The target is the bacterial dimethylsulfoniopropionate lyase DddL.

Target sequence: MSTLAEHIDWHYLLRELWQAYRFGSAGGSKPIRAHLKDVRNRLNAEMLAHPNVLELEPQRLPVTDWLGRALDQGTQAPTASLIRSVARIAPALSWRYGYDKVPRGLRNKYAFAEIMGPSGPVVSERLILGLVLLAPTCTYPSHAHDGITESYLCLSGTLSENDVGVYAPGSLLYNPPNHMHRITTGDFEPVLLAYAWTGDRDKLVRQKMDFKRKQ

Starting minibinder sequence: MSREDLSPETQALVRRAEELLDELERQAERDEDPESMRAMVQWLRERLATMVRKGQVERYVRYLERLV

The structures and effects on binding described here are all computed predictions, presumably sensible estimates, but not measurements.

The first variant makes the binder replacements R59I and Y63E, and scores far above the starting design. Both positions, on the third helix, keep touching the target's Y12. Isoleucine gives up a salt bridge to target D9 but removes a positive charge near R88, while glutamate gains a bridge to target R15. Either could account for the gain, and both carry forward into the running best.

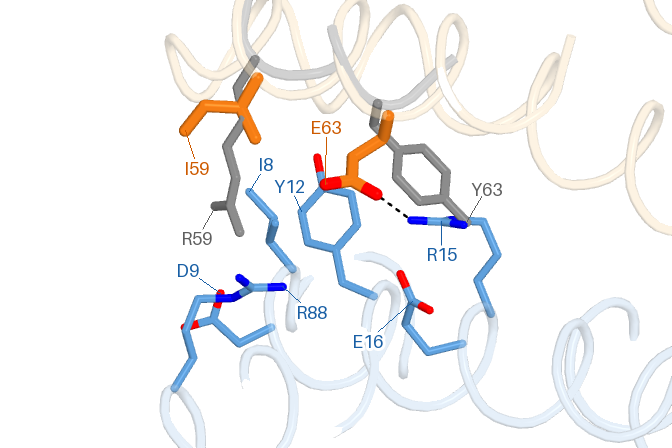
R59I and Y63E near target D9, Y12, R15 and R88, with old side chains gray, new ones orange and target residues blue. Only one of the repeated predictions is pictured each time, with dashes for its possible hydrogen bonds; the text counts only contacts that most of the models share.

W43H with K54H scores far below the running best. On the second helix, H43 keeps tryptophan's target partners H11, M47 and L48, though with a smaller ring. H54 only grazes target E6, losing lysine's salt bridge there and its contact with I8. Reduced burial and lost charge pairing may both contribute.

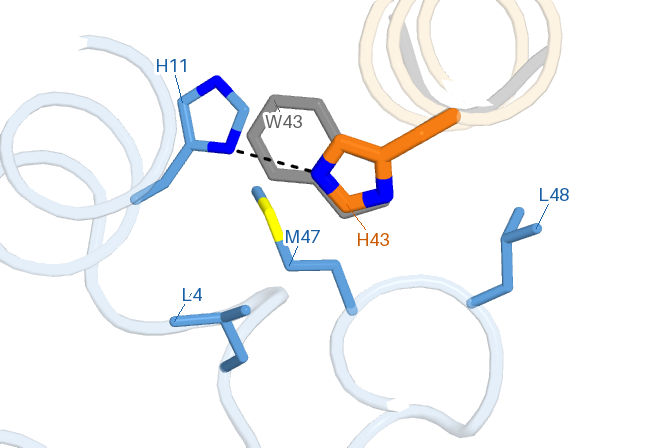
W43H among target H11, M47 and L48.

E63D and R66K together also land far below the running best. Binder E63 and R66 bridge to target R15 and E16 respectively, but the variant cannot be placed reliably on the target. Since both charges are preserved, side-chain reach or shape may matter.

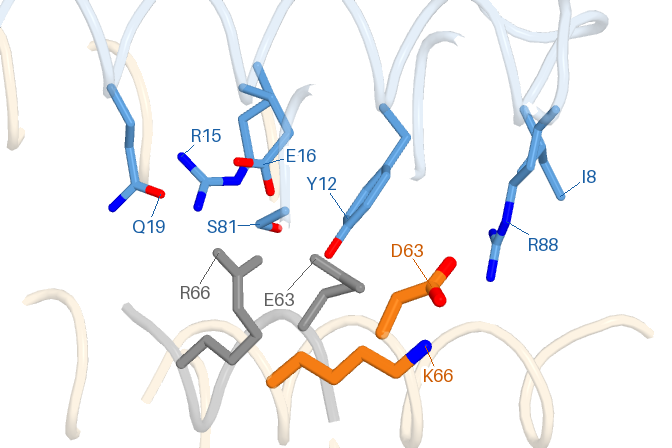
E63D and R66K beside target Y12, R15, E16 and S81.

With M40Q and Q42I, the design scores below the running best. Glutamine at 40 stays against target W18 and hydrogen-bonds to R15 and N44, but loses methionine's contact with target M47. Position 42 touches target L48 either way. The new bonds may not repay the cost of burying a polar amide.

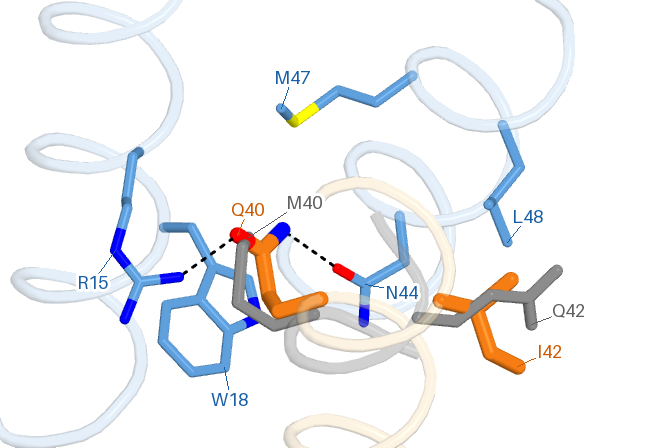
M40Q and Q42I with target R15, W18, N44, M47 and L48.

The next variant combines L44E with I59R and scores above the running best. Where leucine only brushes target R15, glutamate forms a salt bridge with it and a hydrogen bond to H11. The restored arginine recovers its bridge to target D9. Both supply complementary charge, a plausible source of the gain, and both are kept.

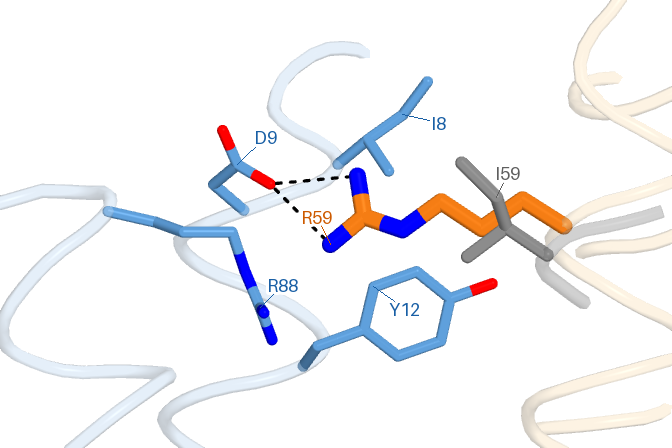
I59R near target I8, D9, Y12 and R88.

M37Y plus E46Y scores about level with the running best, which stays unchanged. Y37 lies more fully against target W18 and R22 than methionine does, while Y46 trades a hydrogen bond to target H50 for packing. The extra aromatic surface brings no evident benefit.

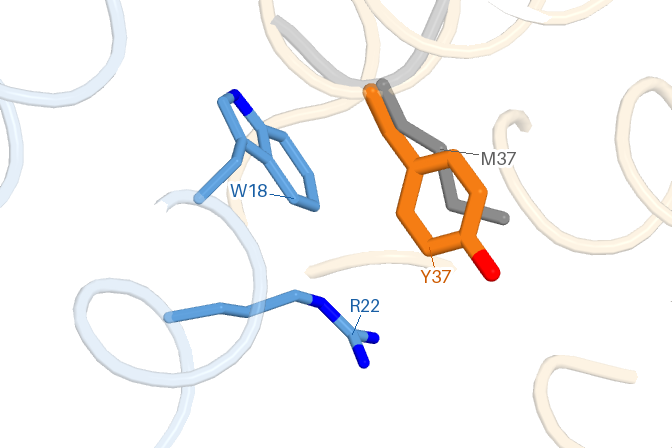
M37Y beside target W18 and R22.

Pairing M40L with R59Y makes little difference, and neither is kept. Leucine preserves the nonpolar contact with target W18. Tyrosine lies against target I8 and Y12, dropping both the attraction to D9 and the like charge near R88, changes that may offset each other.

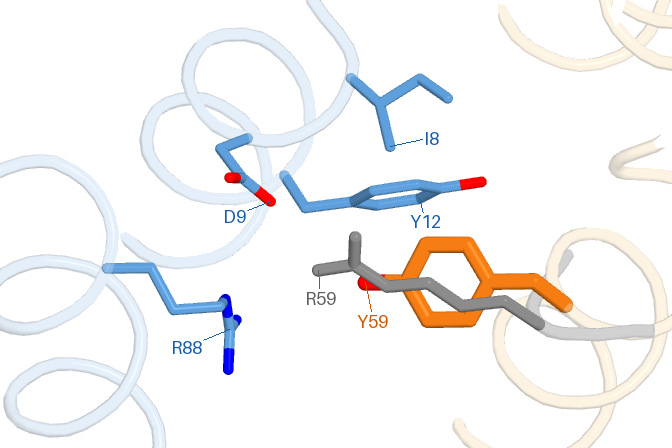
R59Y among target I8, D9, Y12 and R88.

W43D and E63Y score on a par with the running best and are not carried forward. Tryptophan spans target H11, R15, W18, M47 and L48; aspartate retains R15 and L48. It also forms a salt bridge to R15 just as position 63 gives one up, keeping Y12 contact through its new ring. Relocating that charge may compensate for losing so large a side chain.

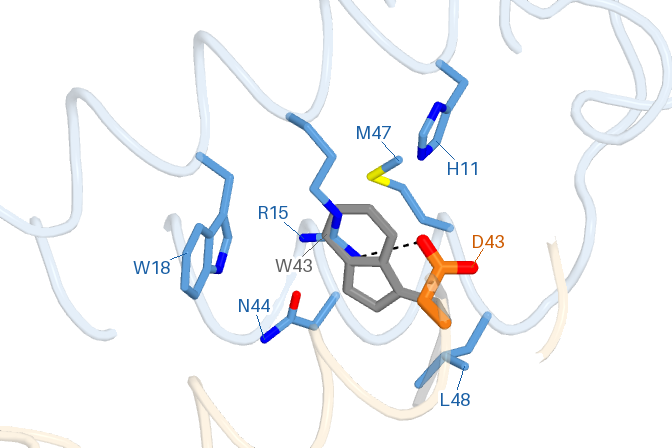
W43D with target H11, R15, W18, M47 and L48.

D33I with E44K falls far below the running best. Binder D33, in the loop before the second helix, pairs with target K37 and R40, and binder E44 pairs with R15. The variant has no dependable modelled placement, but isoleucine cannot form those bridges, and lysine would presumably repel R15.

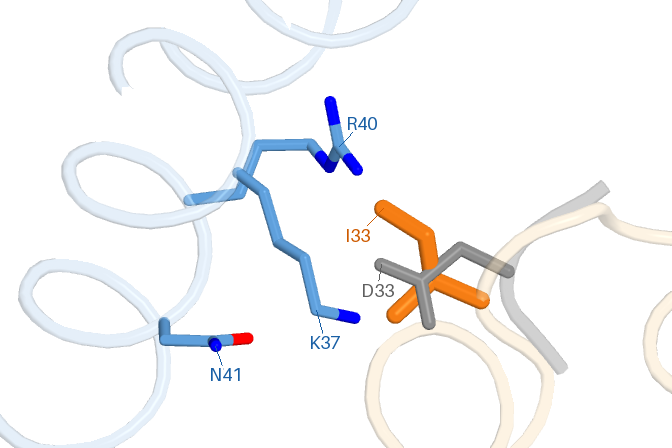
D33I near target K37, R40 and N41, with the variant laid onto the earlier design's pose.

A variant carrying D33E and K54L roughly matches the running best and is set aside. The longer acid still bridges to target K37, though not R40. Leucine keeps the contact with target I8 but loses the bridge to E6, which appears dispensable here.

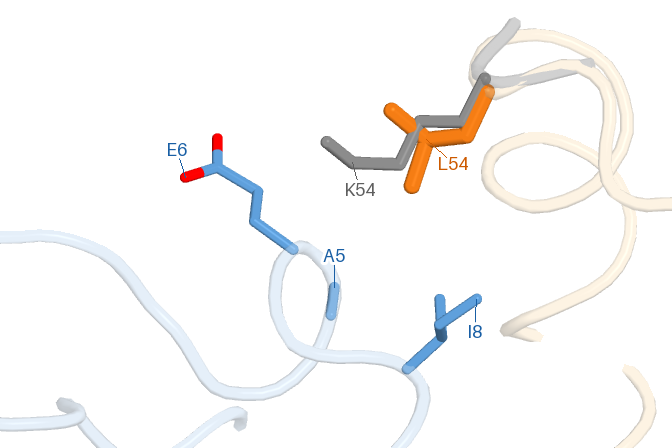
K54L beside target A5, E6 and I8.

L64K and R66M, on the third helix, score below the running best. Lysine puts a positive charge near target R15, which leucine only skims. Methionine loses arginine's salt bridge to target E16 and hydrogen bond to S81, leaving a glancing contact with R84. Both changes look electrostatically unfavorable.

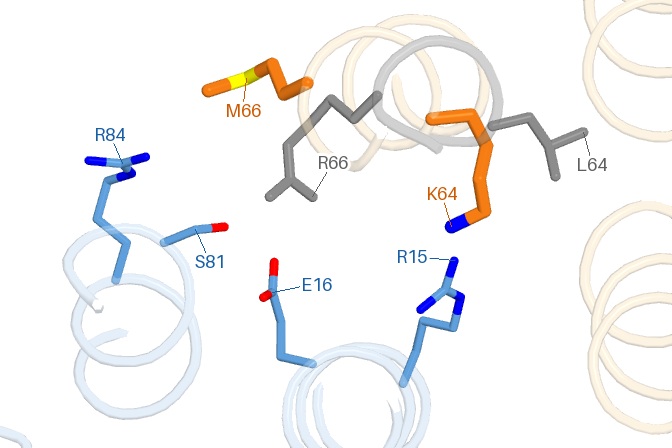
L64K and R66M near target R15, E16, S81 and R84.

Combining D33L with Q42E puts the design far below the running best. Leucine rests against target K37 and N41 without aspartate's salt bridges, and E42 loses glutamine's steady contact with target L48. Binder W43 also loses contact with target R15 and W18, suggesting a wider disturbance.

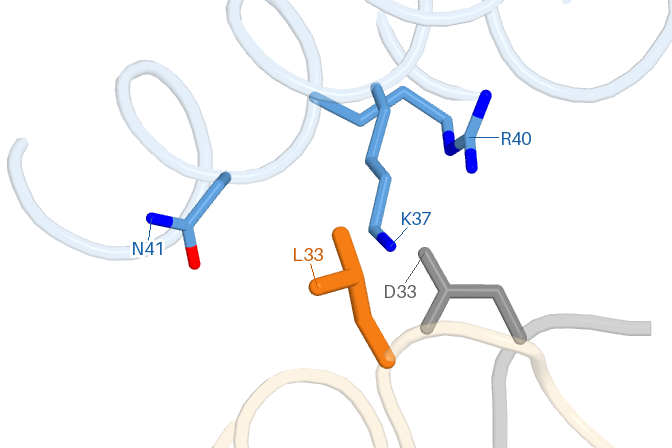
D33L with target K37, R40 and N41.

R47F with E63A scores about the same as the running best, so neither is retained. Phenylalanine exchanges hydrogen bonds to target H11 and the M47 backbone for packing against I8, H11 and Y12. Alanine still touches target Y12 but cannot bridge to R15. Either the ring compensates, or that bridge matters little once binder E44 is present.

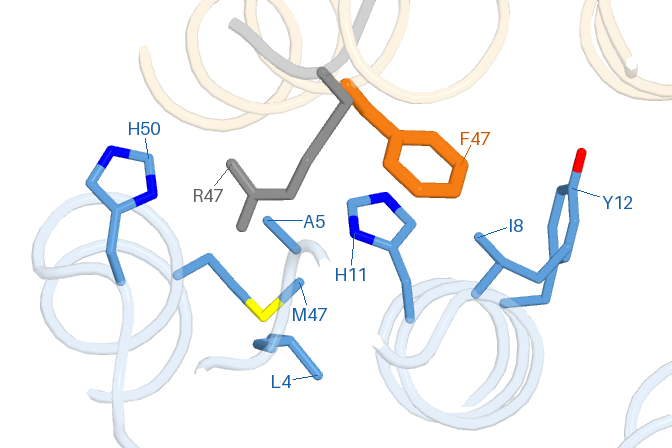
R47F among target I8, H11, Y12 and M47.

The D33V and E46Y variant comes in far below the running best. Valine touches target K37 but forfeits both loop salt bridges, while tyrosine replaces a hydrogen bond to target H50 with packing against A5 and H50. Because E46Y is tolerated alongside M37Y, suspicion falls on the nonpolar residue at 33.

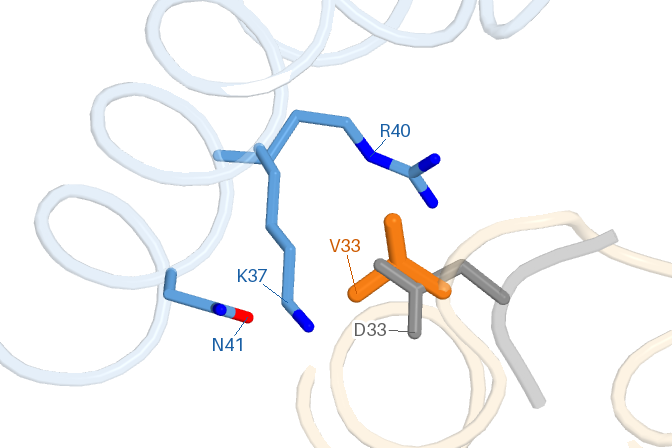
D33V beside target K37, R40 and N41.

R47Y and L64Y leave the design level with the running best and are not adopted. Y47 stays against target A5 and H11, exchanging arginine's hydrogen bonds for one to the L4 backbone. Position 64 goes from brushing target R15 to a backbone hydrogen bond with Y12. Binder R53 and K54 lose contacts with target E6, perhaps cancelling any gain.

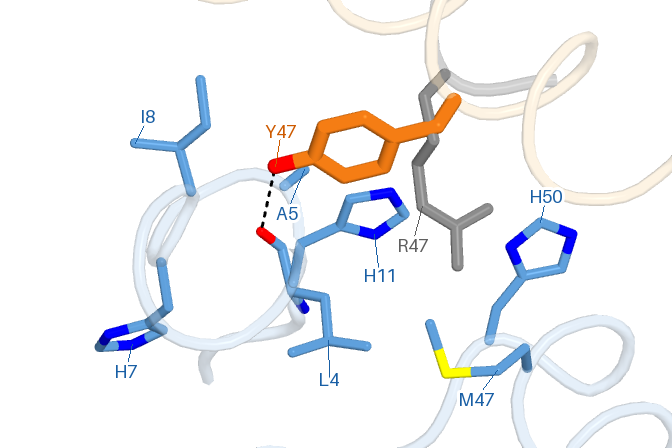
R47Y near target L4, A5, H11 and M47.

D33Q together with S36T scores neither clearly above nor below the running best, which stands. Glutamine replaces the salt bridges with a contact to target K37 and a hydrogen bond to R40. Threonine keeps the backbone bond to target N44 and shifts its other hydrogen bond to N41. A neutral polar residue thus seems adequate at 33, at least beside T36.

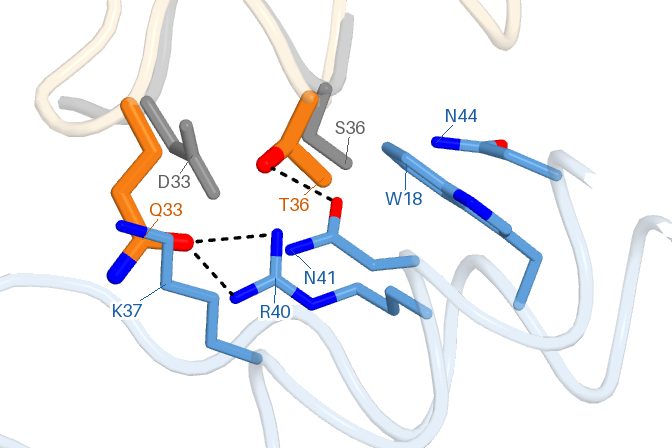
D33Q and S36T with target K37, R40, N41 and N44.

With Q42Y and Q56D, the variant scores above the running best. Tyrosine offers target L48 a broader nonpolar face than glutamine does. Aspartate, early in the third helix, keeps the contact with target I8 and adds a hydrogen bond to Y12. Either may be responsible, and both carry forward.

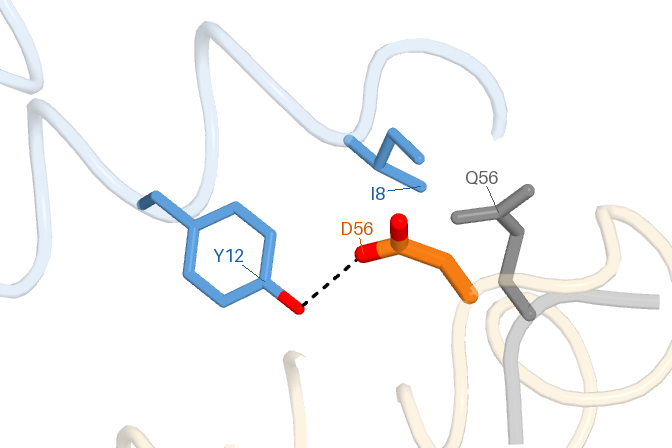
Q56D beside target I8 and Y12.

M40F plus E63Y scores far below this new running best. Each ring adds contact with target R15, while position 40 keeps W18 and position 63 keeps Y12. Binder W43, however, loses its contact with target W18 and its hydrogen bond to N44. Since E63Y is tolerated alongside W43D, crowding among large rings is a plausible explanation.

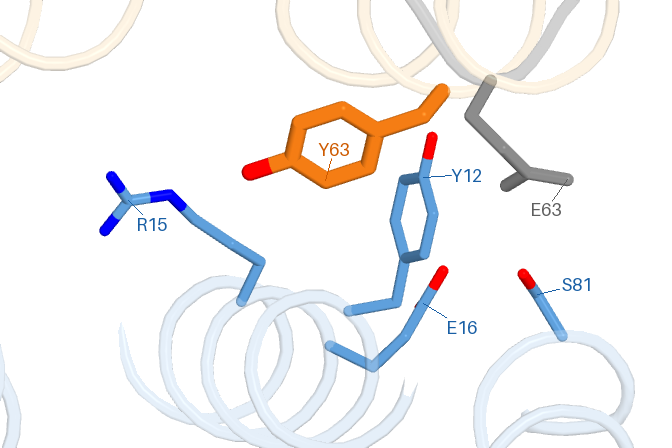
E63Y near target Y12, R15, E16 and S81.

The best design overall is the variant that adds Q42Y and Q56D to the retained L44E and Y63E, with position 59 back at arginine. It scores far above the start, and its interface is predicted with confidence.

Final sequence: MSREDLSPETQALVRRAEELLDELERQAERDEDPESMRAMVYWERERLATMVRKGDVERYVRELERLV

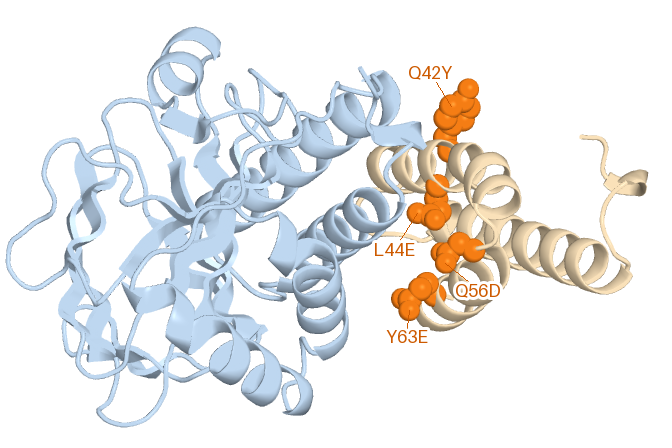
The whole final complex, with the target pale blue, the binder pale orange and side chains that differ from the start as orange spheres.

Because the replacements come in pairs, preferences at single positions remain inferences. The predictions favor a second helix that covers the target's W18, M47 and L48, with methionine or leucine at binder position 40, tyrosine at 42 and tryptophan at 43, although aspartate at 43 is tolerated with Y63. They also favor an acid within reach of target R15, supplied in the final design by E44. Around this core, the preferred binder has an acidic or polar residue at 33 facing target K37 and R40, aspartate at 56 facing Y12, and arginine at 66 facing E16 and S81.

Binder positions 47 and 59 are more permissive, and both accept aromatic side chains. For predicted binding, the things to avoid are a nonpolar residue at 33, added positive charge near target R15, loss of binder R66, and large rings at 40, 43 and 63 all at once.